Our target was phage tail assembly chaperone G from Staphylococcaceae, or possibly one domain of it. The site was a patch of helices and adjoining loops, offering both hydrophobic side chains and backbone groups available for hydrogen bonding.

Here is the target sequence: MSKSITLTNQNGEQKRYHRNNIKGRQAKKGVRLSLRISALSQSTRPEDIEKVEDYLDQAEEFIVKDLYGNQFTMDEFLDGIDGNNYLEFLMLQLTGSDEDAGKGL

And here is the starting binder, a nanobody of 115 residues: EVQLVESGGGLVQTGDSLRLSCAASGSLHNVLNSAWFRQAPGKQRELVARVGLMDLTSYADFAKVRFTISRDTAKQTVYLQMSSLRPEDTAVYYCAVFTLDGDYWGQGTQVTVSS

Co-folded model of the target and the binder:
């Protein structure tokens, strides 16, 4: 499930992108980001809320640049995903779920 | 406008159990965490328990052994299972949900534990 992404462009057209195989270093960064976002999301302190925003920005950049190799721009990514599912979508991409890998034999 | 509604409060005796529920009246999005707070007369509101991303939970010291937070995201409902209740647990219990777009609070449900 998390090995591809479907983005909707400004014309309402959907395009599906597949991410390349990534090395262990990149997978480790995705897990680290997801853990930090999860831990900080349990805080109500103003400084931790600002840190959550910074880590969300880092997660977005990691997804576009490292996971998908700039197959789409940051604007295409942010404007192409459903804002109501933004957080869930980000977290699934960061964990690198293998559900799709088990399907394509 | 989304509202949180608590239920399950009431008058019980020392040693009893109660299960509190908190349901949202509409759709909530981008939830960071959901929590139970309580406020006894003349005291400050205090955290009881919360559950966040990846089902990560945390508890106040007084709640660690006796209370369990859980949720059913499909029903948009958060629960607080309270066991071995004591008179000191007497308070109004509030549900809260914290999202990227804002925070939501319920009106509270009274829990009274008699000797």
């Amino acid at each position: 499930m998390s090995k591809s992404i479907t983005l909707t462009n400004q014309n309402g057209e959907q395009k599906r992108y597949h991410r390349n195989n990534i090395k262990g270093r990149q997978a480790k960064k995705g897990v680290r980001l997801s853990l930090r976002i999860s831990a900080l999301s349990q805080s109500t302190r103003p400084e931790d809320i600002e840190k959550v925003e910074d880590y969300l920005d880092q997660a977005e950049e990691f997804i576009v640049k490292d996971l998908y190799g700039n197959q789409f721009t940051m604007d295409e990514f942010l404007d192409g995903i459903d804002g109501n599912n933004y957080l869930e979508f980000l977290m699934l991409q960061l964990t690198g779920s293998d559900e799709d890998a088990g399907k394509g034999l | 406008e989304v509202q949180l509604v608590e239920s399950g409060g009431g008058l019980v005796q020392t040693g009893d159990s109660l299960r509190l529920s908190c349901a949202a009246s509409g759709s909530l999005h981008n939830v960071l965490n959901s929590a139970w707070f309580r406020q006894a007369p003349g005291k400050q509101r205090e955290l009881v328990a919360r559950v966040g991303l990846m089902d990560l939970t945390s508890y106040a010291d007084f709640a660690k052994v006796r209370f369990t937070i859980s949720r059913d995201t499909a029903k948009q409902t958060v629960y607080l299972q309270m066991s071995s209740l004591r008179p000191e647990d007497t308070a109004v219990y509030y549900c809260a949900v914290f999202t990227l777009d804002g925070d939501y609070w319920g009106q509270g449900t009274q829990v009274t534990v008699s000797s």

Residues were numbered sequentially along each chain, without an antibody numbering scheme. Every structure and every effect you will meet came from computational prediction, with nothing measured.

At the start, the binder's CDR1 reached from the target's Ser41 across to the stretch between Gly83 and Leu87. CDR2 lay along the helix running through Ser38 to Gln42, and CDR3 touched the target's Thr44, Leu56 and Tyr86. A script chose the mutations, and each trial was built on and compared with the best design so far, which I'll call the working design.

We began with L32R in CDR1, where the binder's leucine had packed against the target's Ser41. The variant was a better predicted binder and became the working design. Arginine kept that packing and added a hydrogen bond to the Ser41 backbone. This was near the end of a helix, where carbonyls often lack partners, so a long side chain tipped with hydrogen-bond donors probably suited the spot.

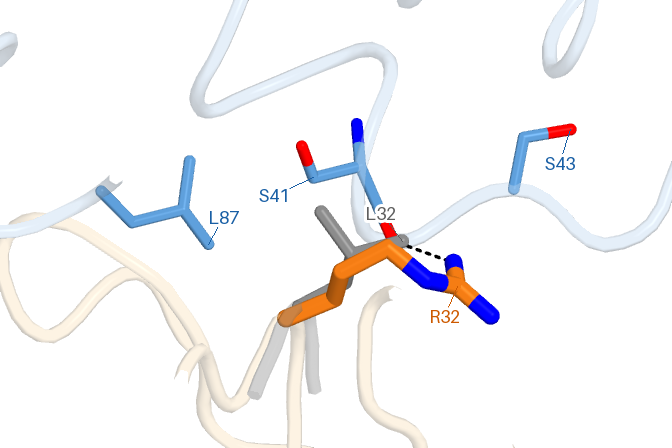
L32R beside the target's Ser41, Ser43 and Leu87, with the old side chain in gray, the new one in orange and target residues in blue. The close-ups each come from a single predicted structure, whose polar contacts are dashed; only those that persist from model to model count as bonds in the text.

Trial 2 combined H29S and V31Y, both in CDR1. His29 had rested on the target's Asn84, while Val31 only grazed its Leu87. The result was a far poorer predicted binder, and we set it aside. No reliable binding arrangement emerged, so there were no new contacts to read. Either shrinking the histidine or enlarging the valine could have been responsible.

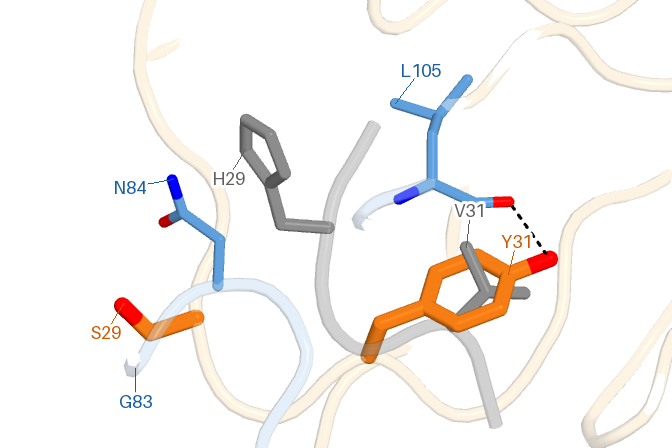
H29S and V31Y, with the target's Gly83, Asn84 and Leu105.

Next came N30D in CDR1 with S58T in CDR2. Asn30 had hydrogen-bonded to the backbone of the target's Gly83, Tyr86 and Leu87, and packed on Leu87; Ser58 had just brushed the target's Gln42. This pair also gave a far poorer predicted binder, which could not be placed with confidence. Asparagine both donates and accepts hydrogen bonds, whereas charged aspartate only accepts. That made N30D the natural suspect, although the trial did not separate it from S58T.

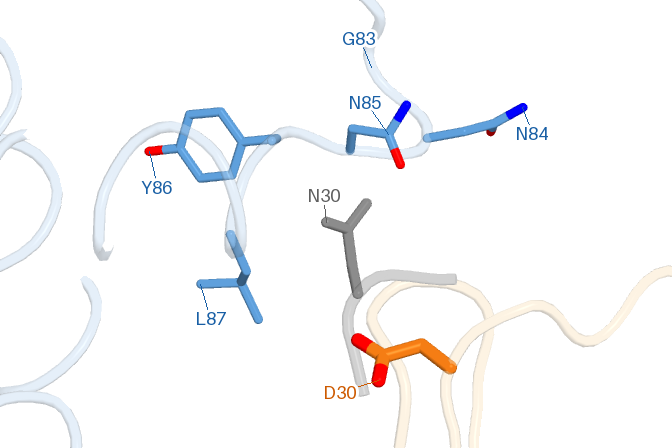
N30D in a superposition of the two designs, with the target's Gly83, Asn84, Asn85, Tyr86 and Leu87.

In trial 4 the mutation was R32E, replacing the arginine that packed on the target's Ser41 and bonded to its backbone. Glutamate made for a poorer predicted binder, so arginine stayed. The packing on Ser41 survived, but the hydrogen bond disappeared, as did a contact between the binder's Leu53 and the target's Ile37. Like leucine, glutamate had no side-chain donor to offer, which supported the idea that this position benefited from one.

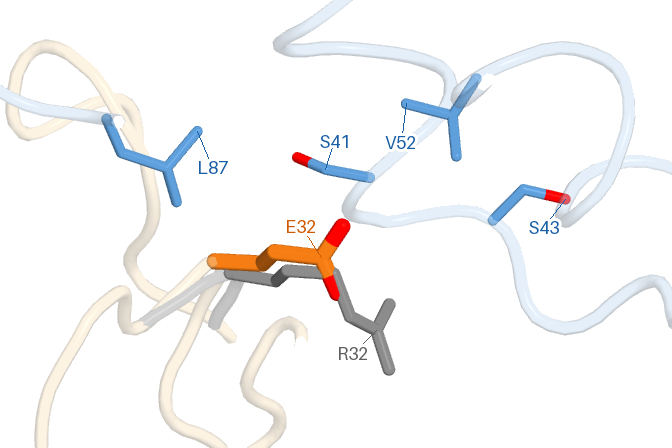
R32E, with the target's Ser41, Ser43, Val52 and Leu87.

Trial 5 took V31Y on its own, at the valine that lightly touched the target's Leu87. It was a far poorer predicted binder, with no trustworthy placement on the target. This mutation was therefore enough to produce the kind of loss seen in trial 2. Perhaps the large ring disturbed CDR1 or crowded the interface; a residue with little contact was evidently not free to become anything.

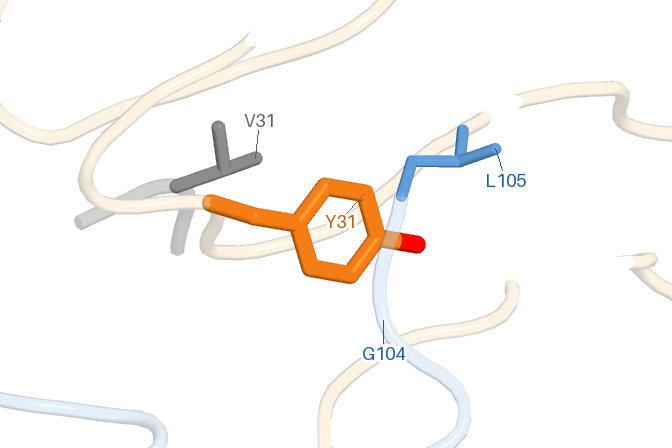
V31Y, with the target's Gly104 and Leu105.

Then we moved to CDR2 for R50I. The binder's Arg50 had packed on the target's Gln42 and hydrogen-bonded to its backbone. The isoleucine version was a better predicted binder, and we carried it forward alongside Arg32. Ile50 still packed on Gln42, without the hydrogen bond, and the binder's framework residue Phe37 gained contact with the target's Thr44. Meanwhile, the binder's Asn33 stopped packing on Gln42, and its Met54 left the target's Ser34. A compact nonpolar side chain may have let the surfaces settle together while avoiding the cost of burying a charge.

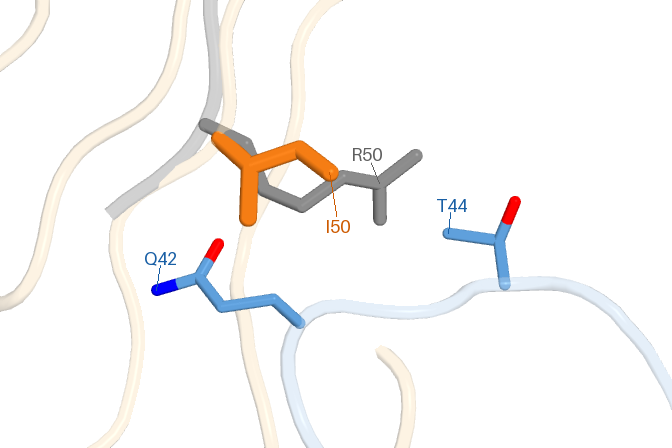
R50I, with the target's Gln42 and Thr44.

Trial 7 paired N30D with N33P in CDR1. Asn30 had been bonded to the target's backbone at Gly83, Tyr86 and Leu87, and Asn33 to the backbone of its Ser41. What came back was a far poorer predicted binder with an uncertain position on the target. Both variants containing Asp30 had now fared badly, but proline was a plausible cause too, since it removes hydrogen-bond donors and constrains the loop.

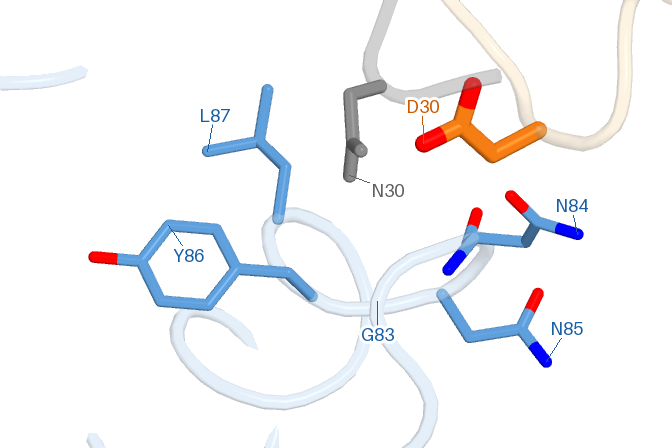
N30D in an overlay of the two designs, with the target's residues from Gly83 through Leu87.

Trial 8 changed the CDR2 leucines, with L53T and L56Y. The binder's Leu53 had nestled among the target's Ile37, Ser38, Ser41, Leu87 and Met91. Its Leu56 had packed on Gln42 and made a backbone hydrogen bond to it. Together, the mutations produced a far poorer predicted binder, for which no convincing complex was found. Threonine may have been too small and polar for that partly hydrophobic hollow, or tyrosine too bulky beside Gln42.

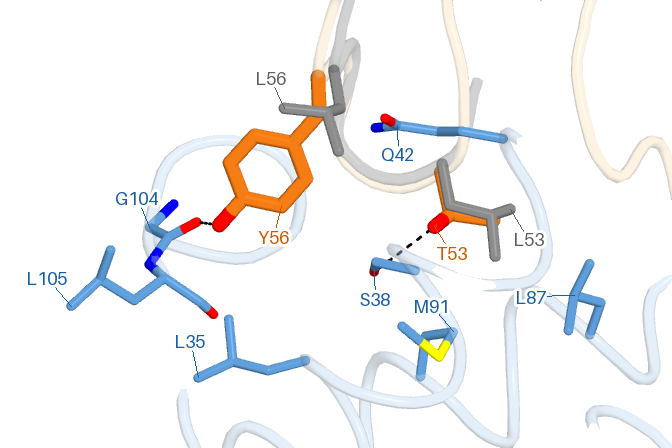
L53T and L56Y, with target residues including Ser38, Gln42, Leu87 and Met91.

In trial 9 we saw G102R, at a CDR3 glycine that had no consistent contact with the target. This was a poorer predicted binder, and the working design kept its glycine. Arginine found no consistent partner either. Elsewhere, the binder's Phe37 lost the target's Thr44, while Met54 regained Ser34. An indirect effect through loop shape was possible, but the contacts gave no clear explanation.

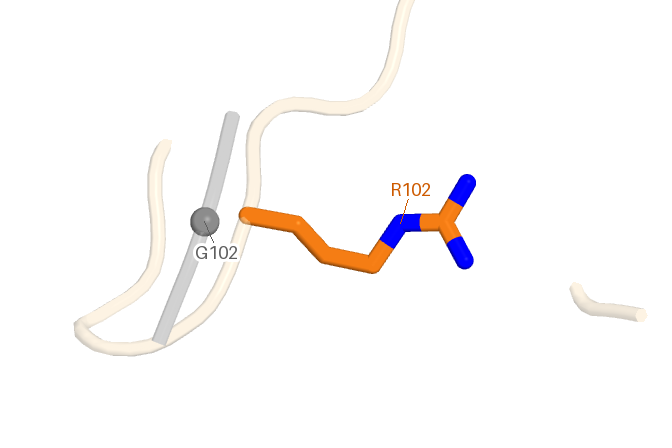
G102R, with no target residue near enough to be drawn.

Trial 10 brought R32Y and N33E to CDR1. By now Arg32 was hydrogen-bonding to the backbone of the target's Ser41 and Ser43, and packing on Ser41 and Ile49. Asn33 also bonded to the Ser41 backbone. Replacing both left a far poorer predicted binder that lacked a dependable pose. A rigid ring and a carboxylate probably could not reproduce those bonds, though their separate effects remained unknown.

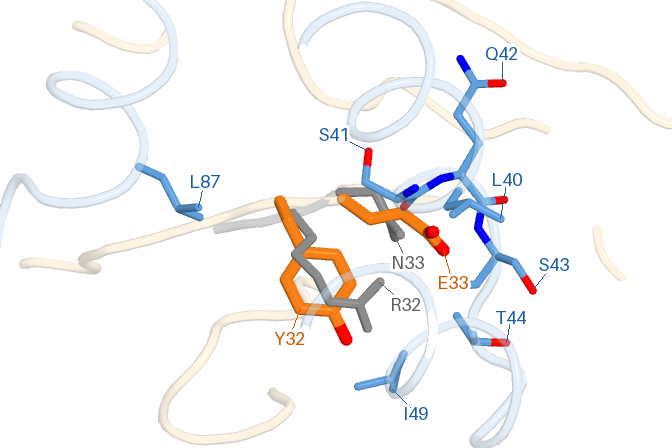
R32Y and N33E, with target residues including Ser41, Gln42, Ser43 and Ile49.

Trial 11 was L53G alone, removing the binder side chain that sat among the target's Ile37, Ser38, Ser41, Leu87 and Met91. The variant was a poorer predicted binder and was not kept. It adopted a different pose, in which Gly53 only skimmed the target's Val31. I took this to suggest that Leu53 helped locate the nanobody, because it bridged two helices in a way glycine could not.

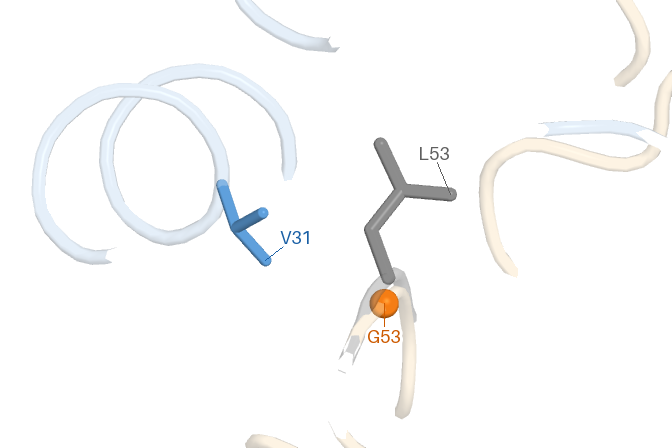
L53G in a superposition of the two binders, with the target's Val31.

Trial 12 combined F98H with G102R in CDR3. Phe98 had packed on the target's Thr44, and Gly102 had no regular partner. The pair yielded a better predicted binder, so both joined Arg32 and Ile50 in the working design. His98 still packed on Thr44, and Arg102 made no lasting contact. Since G102R alone had hurt the same parent, the gain probably came from histidine or from the combination. A smaller, more polar ring might have suited threonine, but the contacts did not reveal why.

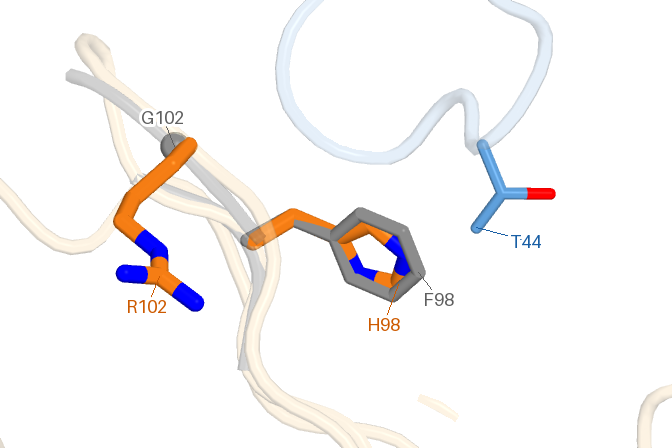
F98H and G102R, with the target's Thr44.

Also in CDR3 was L100Y, in trial 13. The binder's Leu100 had packed against the target's Leu56, Tyr86 and Leu87. With tyrosine, the design was a far poorer predicted binder, and we retained leucine. Tyr100 touched the target's Leu56 but lost Tyr86 and Leu87. The hydrophobic patch apparently fitted a branched aliphatic side chain more closely than a long, flat ring with a polar tip.

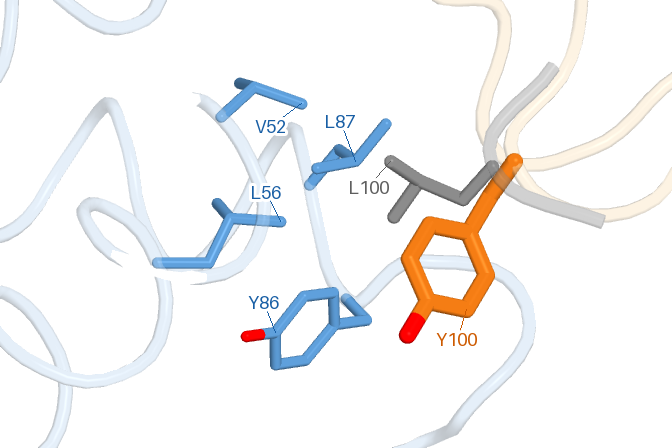
L100Y, with the target's Val52, Leu56, Tyr86 and Leu87.

Trial 14 joined H29R in CDR1 to L56V in CDR2. His29 had lain against the target's Asn84, and the binder's Leu56 had packed on Gln42, with a backbone hydrogen bond to it. We got a far poorer predicted binder. Yet the new residues preserved those contacts, and the binder's Leu53 even gained a backbone hydrogen bond to the target's Ser38. The contacts did not account for the loss, and neither mutation could be singled out.

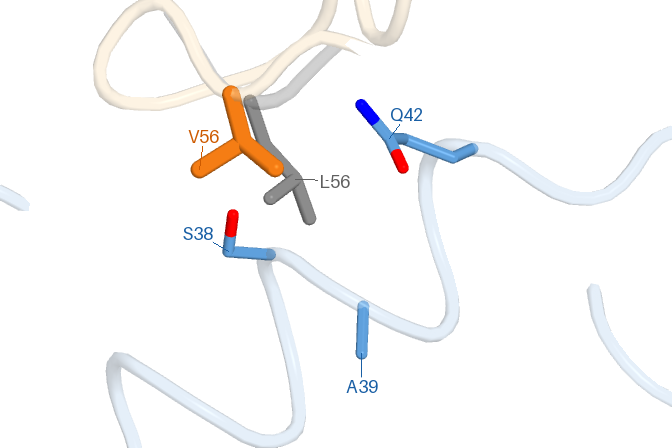
L56V, with the target's Ser38, Ala39 and Gln42.

Trial 15 tried H29S and L56G, again replacing the binder's histidine beside the target's Asn84 and its leucine against Gln42. The outcome was a poorer predicted binder. Ser29 packed on Asn84 and hydrogen-bonded to it, and Leu53 again made its backbone bond to Ser38. Gly56 kept the backbone bond to Gln42 but lost the packing. That loss may have outweighed the new bonds, although a cost from serine could not be excluded.

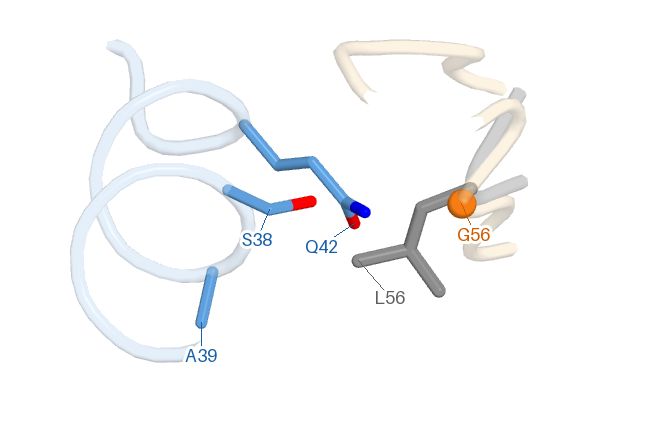
L56G, with the target's Ser38, Ala39 and Gln42.

In trial 16, L56S by itself replaced the binder leucine that packed on the target's Gln42 and bonded to it through the backbone. Serine gave a poorer predicted binder, leaving the working design unchanged. It hydrogen-bonded to the target's Ser38 and Gln42 and still packed on Gln42. The binder's Leu53 gained the backbone bond to Ser38 but lost the target's Leu87 and Met91. Added polar contacts seemingly did not repay the loss of hydrophobic packing nearby.

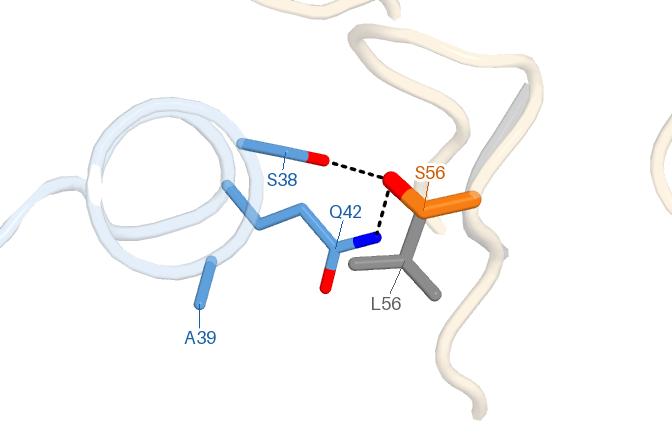
L56S, with the target's Ser38, Ala39 and Gln42.

The best design overall was therefore the one from trial 12, carrying L32R, R50I, F98H and G102R. It was a far better predicted binder than the starting nanobody, and its interface was modelled with confidence.

Here is its sequence: EVQLVESGGGLVQTGDSLRLSCAASGSLHNVRNSAWFRQAPGKQRELVAIVGLMDLTSYADFAKVRFTISRDTAKQTVYLQMSSLRPEDTAVYYCAVHTLDRDYWGQGTQVTVSS

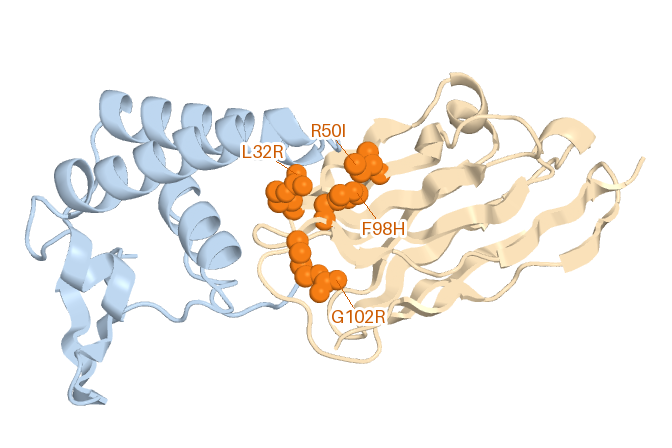
The whole final complex, with the target in pale blue, the binder in pale orange and the side chains that differ from the start as orange spheres.

So what did this target want from a binder? In CDR1, the predictions favored side chains able to hydrogen-bond to its backbone. Arg32, reaching the target's Ser41 and Ser43, was the clearest case. Asn30, against Gly83, Tyr86 and Leu87, and Asn33, against Ser41, looked worth preserving, though each was changed only in pairs.

They also favored aliphatic packing: the binder's Leu53 between the helices bearing Ile37 and Met91, its Leu100 against the target's Leu56, Tyr86 and Leu87, and its Ile50 and Leu56 against Gln42. Beside the target's Thr44, the preferred design had Phe37 and His98, with histidine tested only alongside Arg102.

The predictions argued against tyrosine at binder positions 31 and 100, glutamate at 32, glycine at 53 and small replacements at 56. More tentatively, they discouraged acidic residues at 30 and 33. Extra hydrogen bonds did not ensure a better predicted binder, and the favored design combined backbone bonding from CDR1 with close nonpolar packing from CDR2 and CDR3.